# Refining a nanobody against a glutaredoxin family protein

Target, a glutaredoxin family protein from a Gammaproteobacteria bacterium: MPDIQIYSRPGCHMCEELIEEILPLVRGRAELEVLNIDTRQDWQEEYGTRVPVVEFDGRFICQHYLDRDALASVLDGIEG

Starting nanobody: QVKLEESGGGLVQAGGSLRLSCAASGSTSSIYYIGWFRQAPGKEREFVADILWSTDEAYYADSVKGRFTIYRDNYKNTVYLQMNSLKPEDTAVYYCNAFVLKELEHYWGQGTQVTVSS

The site spans a target helix bearing Glu16, Ile19, Glu20, Leu23 and Pro24, strand residues including Val34 and Asn36, and loop residues including Arg9, Pro10 and Arg27. Both chains are numbered sequentially, without an antibody numbering scheme.

All structures here are computed, and each outcome rates a predicted interface rather than reporting a measurement. Every substitution is in the nanobody, and each variant is compared with the reference, the best design so far.

## 1. Tyr33His

Problem: Tyr33, in the nanobody's CDR1 loop, rests against target Leu23 and Arg27. What does a smaller, more polar ring do?

Solution: Predicted binding is essentially unchanged, so the reference stays. His33 loses Leu23 but touches and hydrogen-bonds to Arg27, which nanobody Phe47 also reaches. These additions may offset the lost hydrophobic contact.

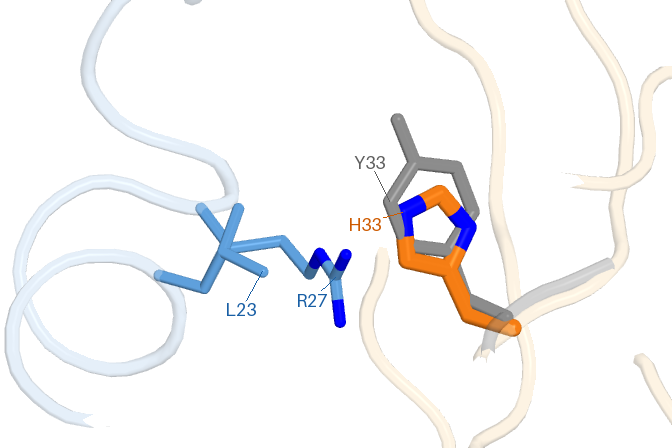
Tyr33His beside target Leu23 and Arg27, with the old side chain gray, the new one orange and target residues blue. These views use one predicted model apiece and draw its polar contacts as dashes; the description keeps to bonds found in a majority of the models.

## 2. Tyr59Lys

Problem: In CDR2, Tyr59 lies against target Pro24 and Arg27. How does lysine compare?

Solution: The substitution is predicted to impair binding and is dropped. No reliable pose emerges. Lysine probably lacks the flat surface that suits proline, and its positive charge may repel Arg27.

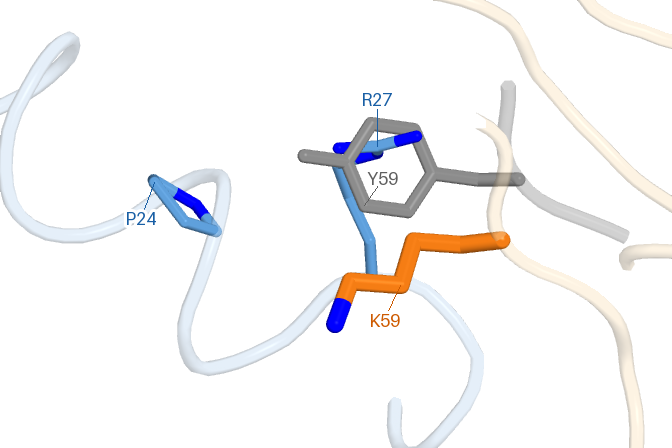
Tyr59Lys with target Pro24 and Arg27.

## 3. Phe99His and Leu104Arg

Problem: In CDR3, Phe99 touches target Val34, while Leu104 meets Ser8, Arg9, Pro10, Val34 and Asn36. What follows when both become more polar?

Solution: A predicted loss rules the pair out, and the binding pose is uncertain. Both substitutions may cover hydrophobic Val34 less well, but their effects cannot be separated.

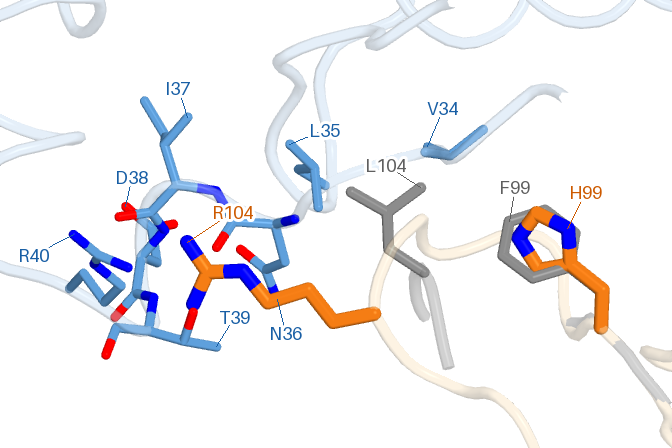
Phe99His and Leu104Arg, overlaid on the reference pose, near target Val34, Leu35 and Asn36.

## 4. Phe99Met

Problem: Phe99 sets an aromatic ring against target Val34. What happens with a flexible hydrophobic chain?

Solution: Methionine is predicted to impair binding, so phenylalanine stays. The variant cannot be placed with confidence. Hydrophobicity alone seems insufficient here, and the ring's shape or rigidity may matter.

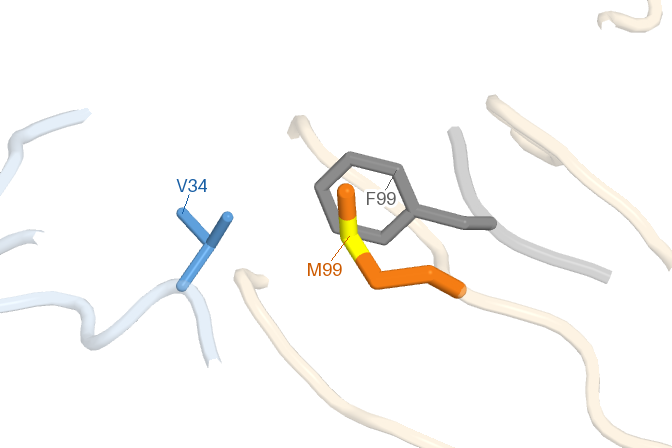
Phe99Met beside target Val34.

## 5. Asp50Gln and Glu103Phe

Problem: Asp50 in CDR2 contacts target Arg27 and forms a salt bridge with it, while Glu103 in CDR3 only grazes Pro10 and Asn36. What does replacing both acids do?

Solution: The result is a predicted loss, and neither substitution is kept. No dependable pose is found. Neutral glutamine cannot form the salt bridge, a plausible cause, although Phe103 may contribute.

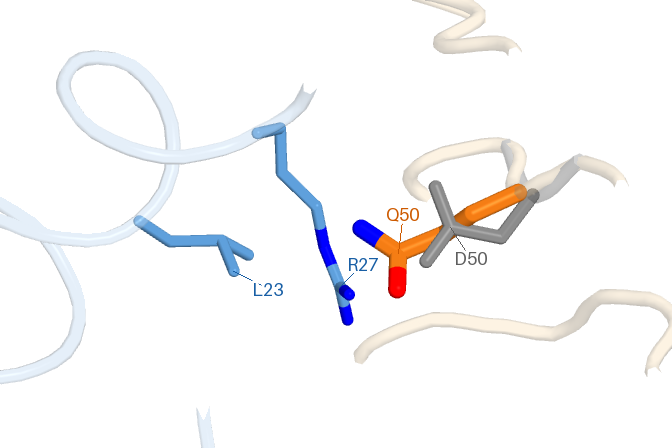
Asp50Gln, overlaid on the reference pose, with target Leu23 and Arg27.

## 6. His106Tyr

Problem: His106 in CDR3 makes no consistent contact with the target. How does tyrosine fare there?

Solution: A large predicted gain makes this variant the reference. Tyr106 hydrogen-bonds to the backbone of target Val34. Elsewhere in the nanobody, Phe47 meets Arg27 and Tyr32 leaves Leu23. The new bond may help, but so may removing histidine or shifting the overall fit.

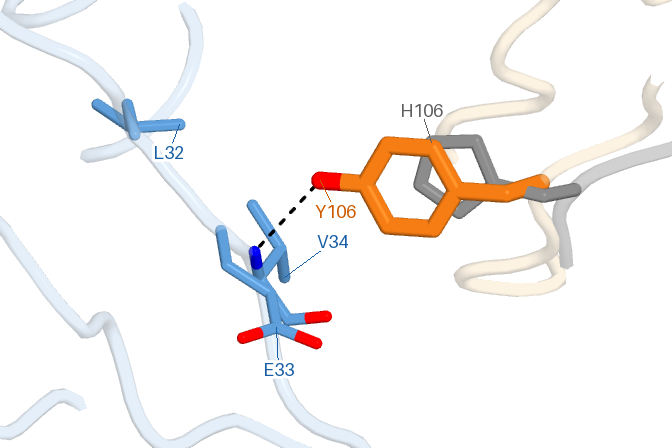
His106Tyr alongside target Leu32, Glu33 and Val34.

## 7. Leu101Phe

Problem: Leu101 in CDR3 nestles among Glu16, Ile19 and Glu20 of the target helix. What is the effect of an aromatic ring?

Solution: Phenylalanine is predicted to impair binding severely and is discarded. The model finds no convincing pose. A broad, rigid ring may fit poorly against this stretch of helix, despite being hydrophobic.

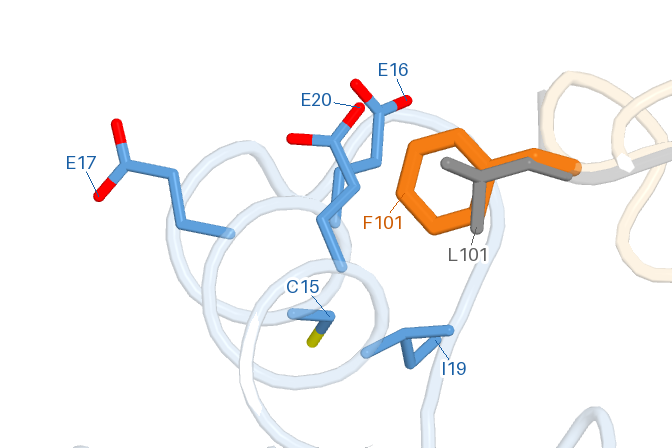
Leu101Phe, overlaid on the reference pose, near target Glu16, Ile19 and Glu20.

## 8. Leu101Arg and Tyr106Thr

Problem: Leu101 touches target Glu16, Ile19 and Glu20, and Tyr106 bonds to the Val34 backbone. How do arginine and threonine perform?

Solution: Together they bring a large predicted loss, leaving the reference in place. The pose is unresolved. Arginine may suit hydrophobic Ile19 poorly despite the neighboring acids, and threonine is probably too short to reach Val34. Neither effect is isolated.

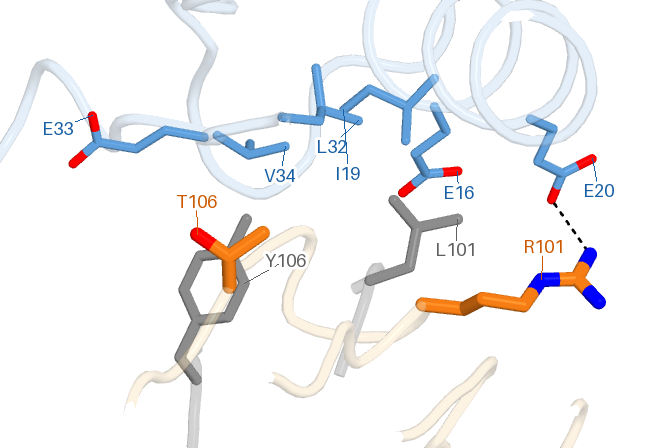
Leu101Arg and Tyr106Thr with target Glu16, Ile19, Glu20 and Val34.

## 9. Tyr33Gly and Asp50Pro

Problem: In the current reference, Tyr33 touches target Leu23 and Arg27 and hydrogen-bonds to the latter. Asp50 contacts Arg27 too, forming its salt bridge. What do glycine and proline do?

Solution: The pair is predicted to impair binding greatly and is set aside. No trustworthy pose results. Removing a ring and a charge probably leaves Arg27 poorly supported, and either new residue could also disturb the nanobody's backbone.

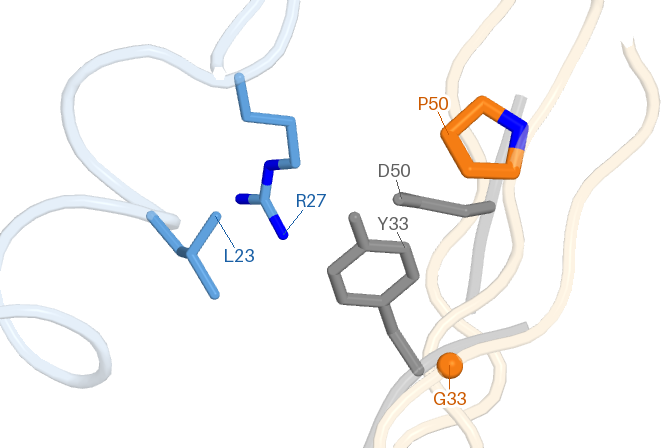
Tyr33Gly and Asp50Pro beside target Leu23 and Arg27.

## 10. Tyr33Arg and Phe99Asp

Problem: Tyr33 covers target Leu23 and bonds to Arg27, while Phe99 covers Val34. What if both rings give way to charges?

Solution: The predicted loss is large, so both rings stay. The variant's placement is uncertain. Arg33 could repel Arg27, and Asp99 would put a charge against a hydrophobic side chain; either or both may be responsible.

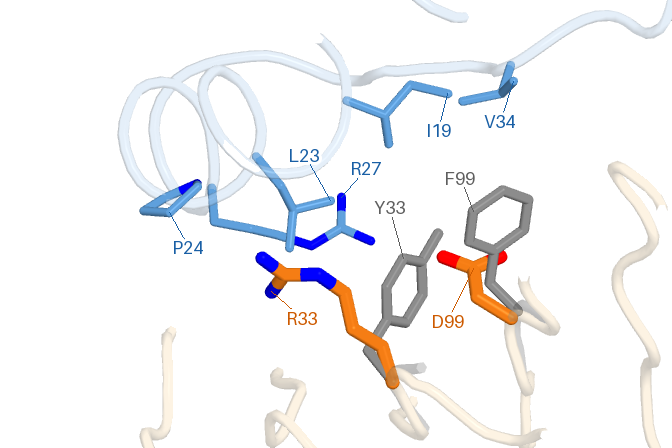
Tyr33Arg and Phe99Asp, overlaid on the reference pose, near target Leu23, Arg27 and Val34.

## 11. Leu101Met and Leu104Ile

Problem: Leu101 contacts target Glu16, Ile19 and Glu20, and Leu104 contacts Ser8, Arg9, Pro10, Val34 and Asn36. How do differently shaped hydrophobic side chains compare?

Solution: The pair is predicted to improve binding, and both substitutions enter the reference. Met101 keeps the same helix partners, while Ile104 trades Ser8 for Leu35 and retains the rest. A closer fit is plausible, though neither substitution can be credited alone.

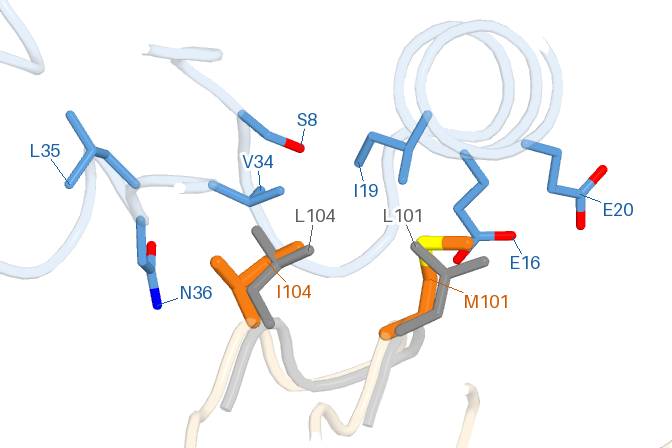
Leu101Met and Leu104Ile with target Ser8, Glu16, Ile19, Glu20, Val34, Leu35 and Asn36.

## 12. Asp50Ala

Problem: Asp50 forms a salt bridge with target Arg27. What happens when it is trimmed to alanine?

Solution: A large predicted loss follows, and aspartate is retained. The model offers no reliable pose. This single substitution points to the salt bridge as an anchor, consistent with the earlier pairs containing Gln50 or Pro50.

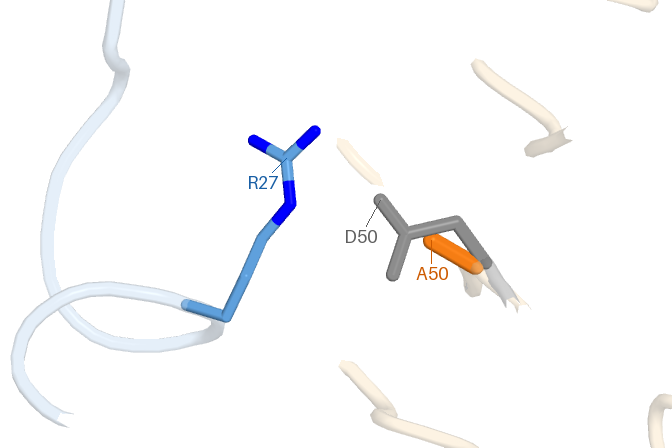
Asp50Ala, overlaid on the reference pose, beside target Arg27.

## 13. Tyr33Trp

Problem: Tyr33 lies against target Leu23 and Arg27, with a hydrogen bond to the arginine. What does a larger ring system do?

Solution: Tryptophan yields a predicted gain and joins the reference. It keeps both contacts without the hydrogen bond. Nanobody Tyr59 now reaches Leu23, and framework Glu44 hydrogen-bonds to the backbone of target Met1. Broader hydrophobic coverage, perhaps helped by these additions, seems to outweigh the lost bond.

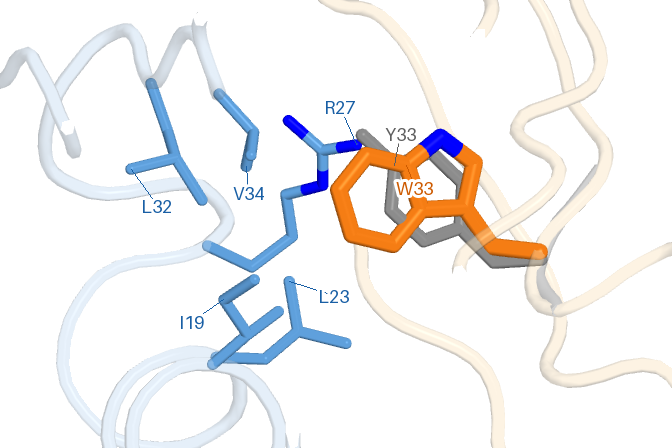
Tyr33Trp among target Ile19, Leu23, Arg27, Leu32 and Val34.

## 14. Trp33Gln and Tyr59Trp

Problem: Trp33 touches target Leu23 and Arg27, and Tyr59 touches those residues and Pro24. What comes of glutamine at 33 with tryptophan at 59?

Solution: The combination is predicted to impair binding sharply and is not kept. Gln33 only brushes Leu23 and Arg27, while Trp59 holds Pro24 and Arg27 but loses Leu23. Nanobody Tyr32 regains Leu23, apparently without compensating. Thinner coverage of that leucine is a likely cause, to which both substitutions could contribute.

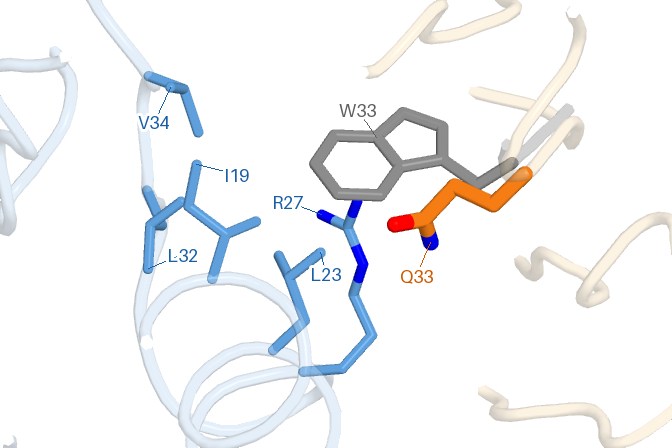
Trp33Gln among target Ile19, Leu23, Arg27, Leu32 and Val34.

## 15. Trp33Asp and Met101His

Problem: Trp33 contacts target Leu23 and Arg27, and Met101 contacts Glu16, Ile19 and Glu20. How do aspartate and histidine fare?

Solution: With a large predicted loss, this variant is dropped. Its pose is undetermined. Aspartate might attract Arg27, but both substitutions probably sacrifice hydrophobic contact with the helix, and their shares of the loss are unknown.

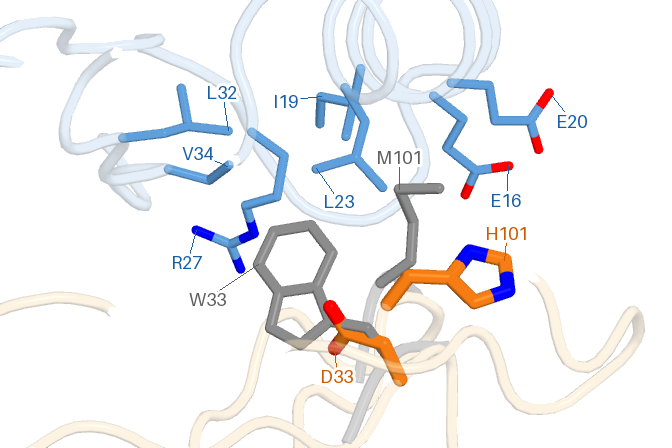
Trp33Asp and Met101His, overlaid on the reference pose, near target Glu16, Ile19, Glu20, Leu23 and Arg27.

## 16. Tyr106Ser

Problem: Tyr106 hydrogen-bonds to the backbone of target Val34. What is the effect of a much shorter hydroxyl-bearing side chain?

Solution: Predicted binding holds about level, and the reference keeps tyrosine. Ser106 has no lasting target contact. Nanobody Met101 loses Glu20, Ile104 exchanges Val34 for Ser8, and Glu46 approaches the similarly charged target Glu31. These contacts do not explain the even outcome. The hydrogen bond appears dispensable here, so the earlier gain may owe something to removing histidine.

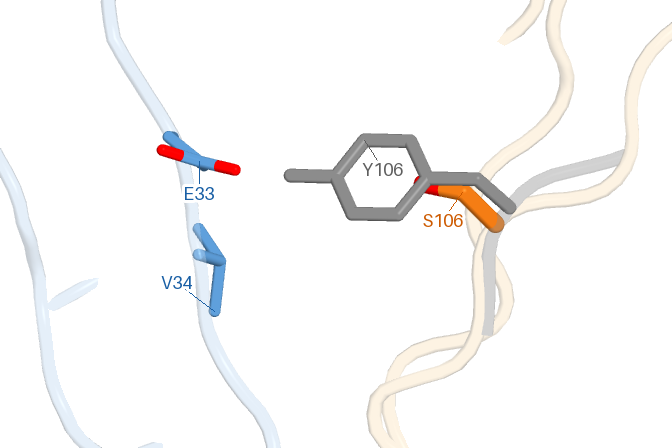
Tyr106Ser beside target Glu33 and Val34.

## 17. Leu52Tyr

Problem: Leu52 in CDR2 makes only glancing contact with target Leu23. What does tyrosine do there?

Solution: It is predicted to impair binding heavily, so leucine stays. Tyr52 merely skims Leu23, Pro24 and Arg27. Nanobody Tyr59 loses Leu23 and Met101 loses Glu20, although Tyr32 gains Leu23. The added bulk may displace useful neighbors without making firm contacts of its own.

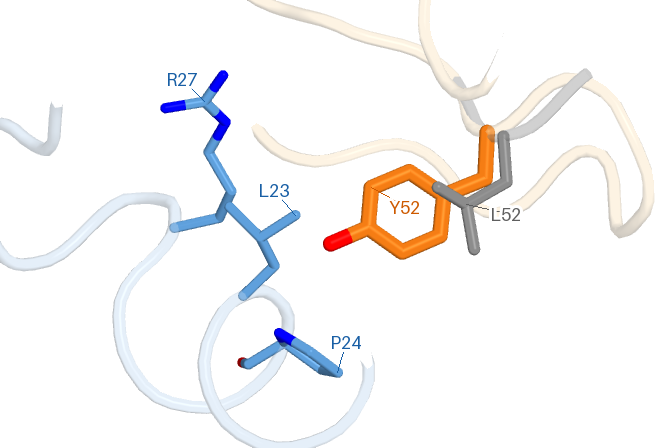
Leu52Tyr near target Leu23, Pro24 and Arg27.

## 18. Met101Lys

Problem: Met101 sits against target Ile19, Glu16 and Glu20. How does a flexible, positively charged chain compare?

Solution: Lysine causes a large predicted loss and is rejected. No credible pose emerges. Despite the nearby glutamates, the position seems to need an uncharged, nonaromatic side chain against Ile19, which also fits the variants containing Phe101, Arg101 and His101.

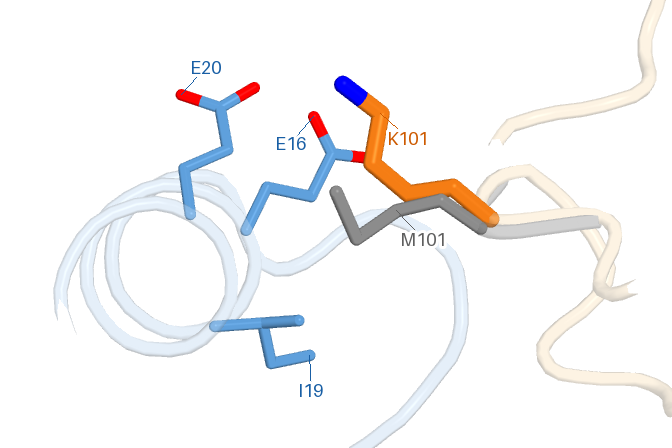
Met101Lys, overlaid on the reference pose, with target Glu16, Ile19 and Glu20.

## The resulting design

The best design is variant 13, which carries Tyr33Trp, Leu101Met, Leu104Ile and His106Tyr. It shows a large predicted gain over the start, and its interface is modelled with confidence.

Final nanobody: QVKLEESGGGLVQAGGSLRLSCAASGSTSSIYWIGWFRQAPGKEREFVADILWSTDEAYYADSVKGRFTIYRDNYKNTVYLQMNSLKPEDTAVYYCNAFVMKEIEYYWGQGTQVTVSS

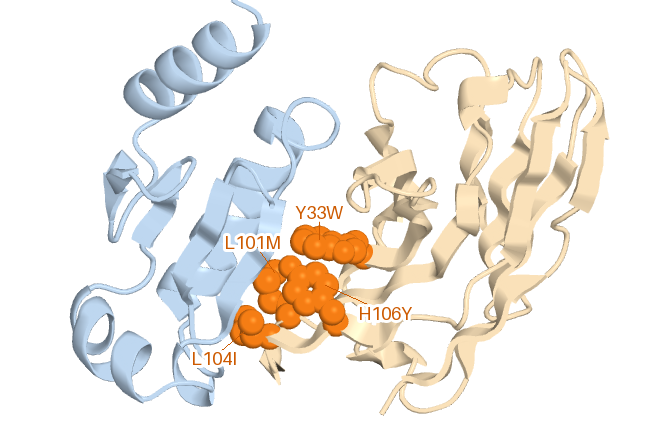
The whole final complex, with the target pale blue, the nanobody pale orange and side chains that differ from the start as orange spheres.

## What this target wants

Around target Leu23, Pro24 and Arg27, the predictions favor aromatic surfaces and a negative charge. Nanobody Trp33 and Tyr59 supply the rings, Asp50 supplies the salt bridge, and framework Phe47 adds contact with Arg27.

Along the helix, nanobody Tyr32 meets target Glu20, and position 101 favors methionine or leucine against Ile19. Near target Val34, the preferred residues are Phe99 and an aliphatic side chain at 104, with Ile104 and Met101 supported only as a pair. Tyrosine is favored over histidine at 106, though serine does about as well in the final design.

The predictions argue against removing the acid at 50, replacing the ring at 99, placing lysine at 59 or 101, and crowding in tyrosine at 52 or phenylalanine at 101. Charged or ringless residues at 33 also fare poorly, though only in combinations. A nearby target charge is not reason enough to give up a well-fitting hydrophobic contact.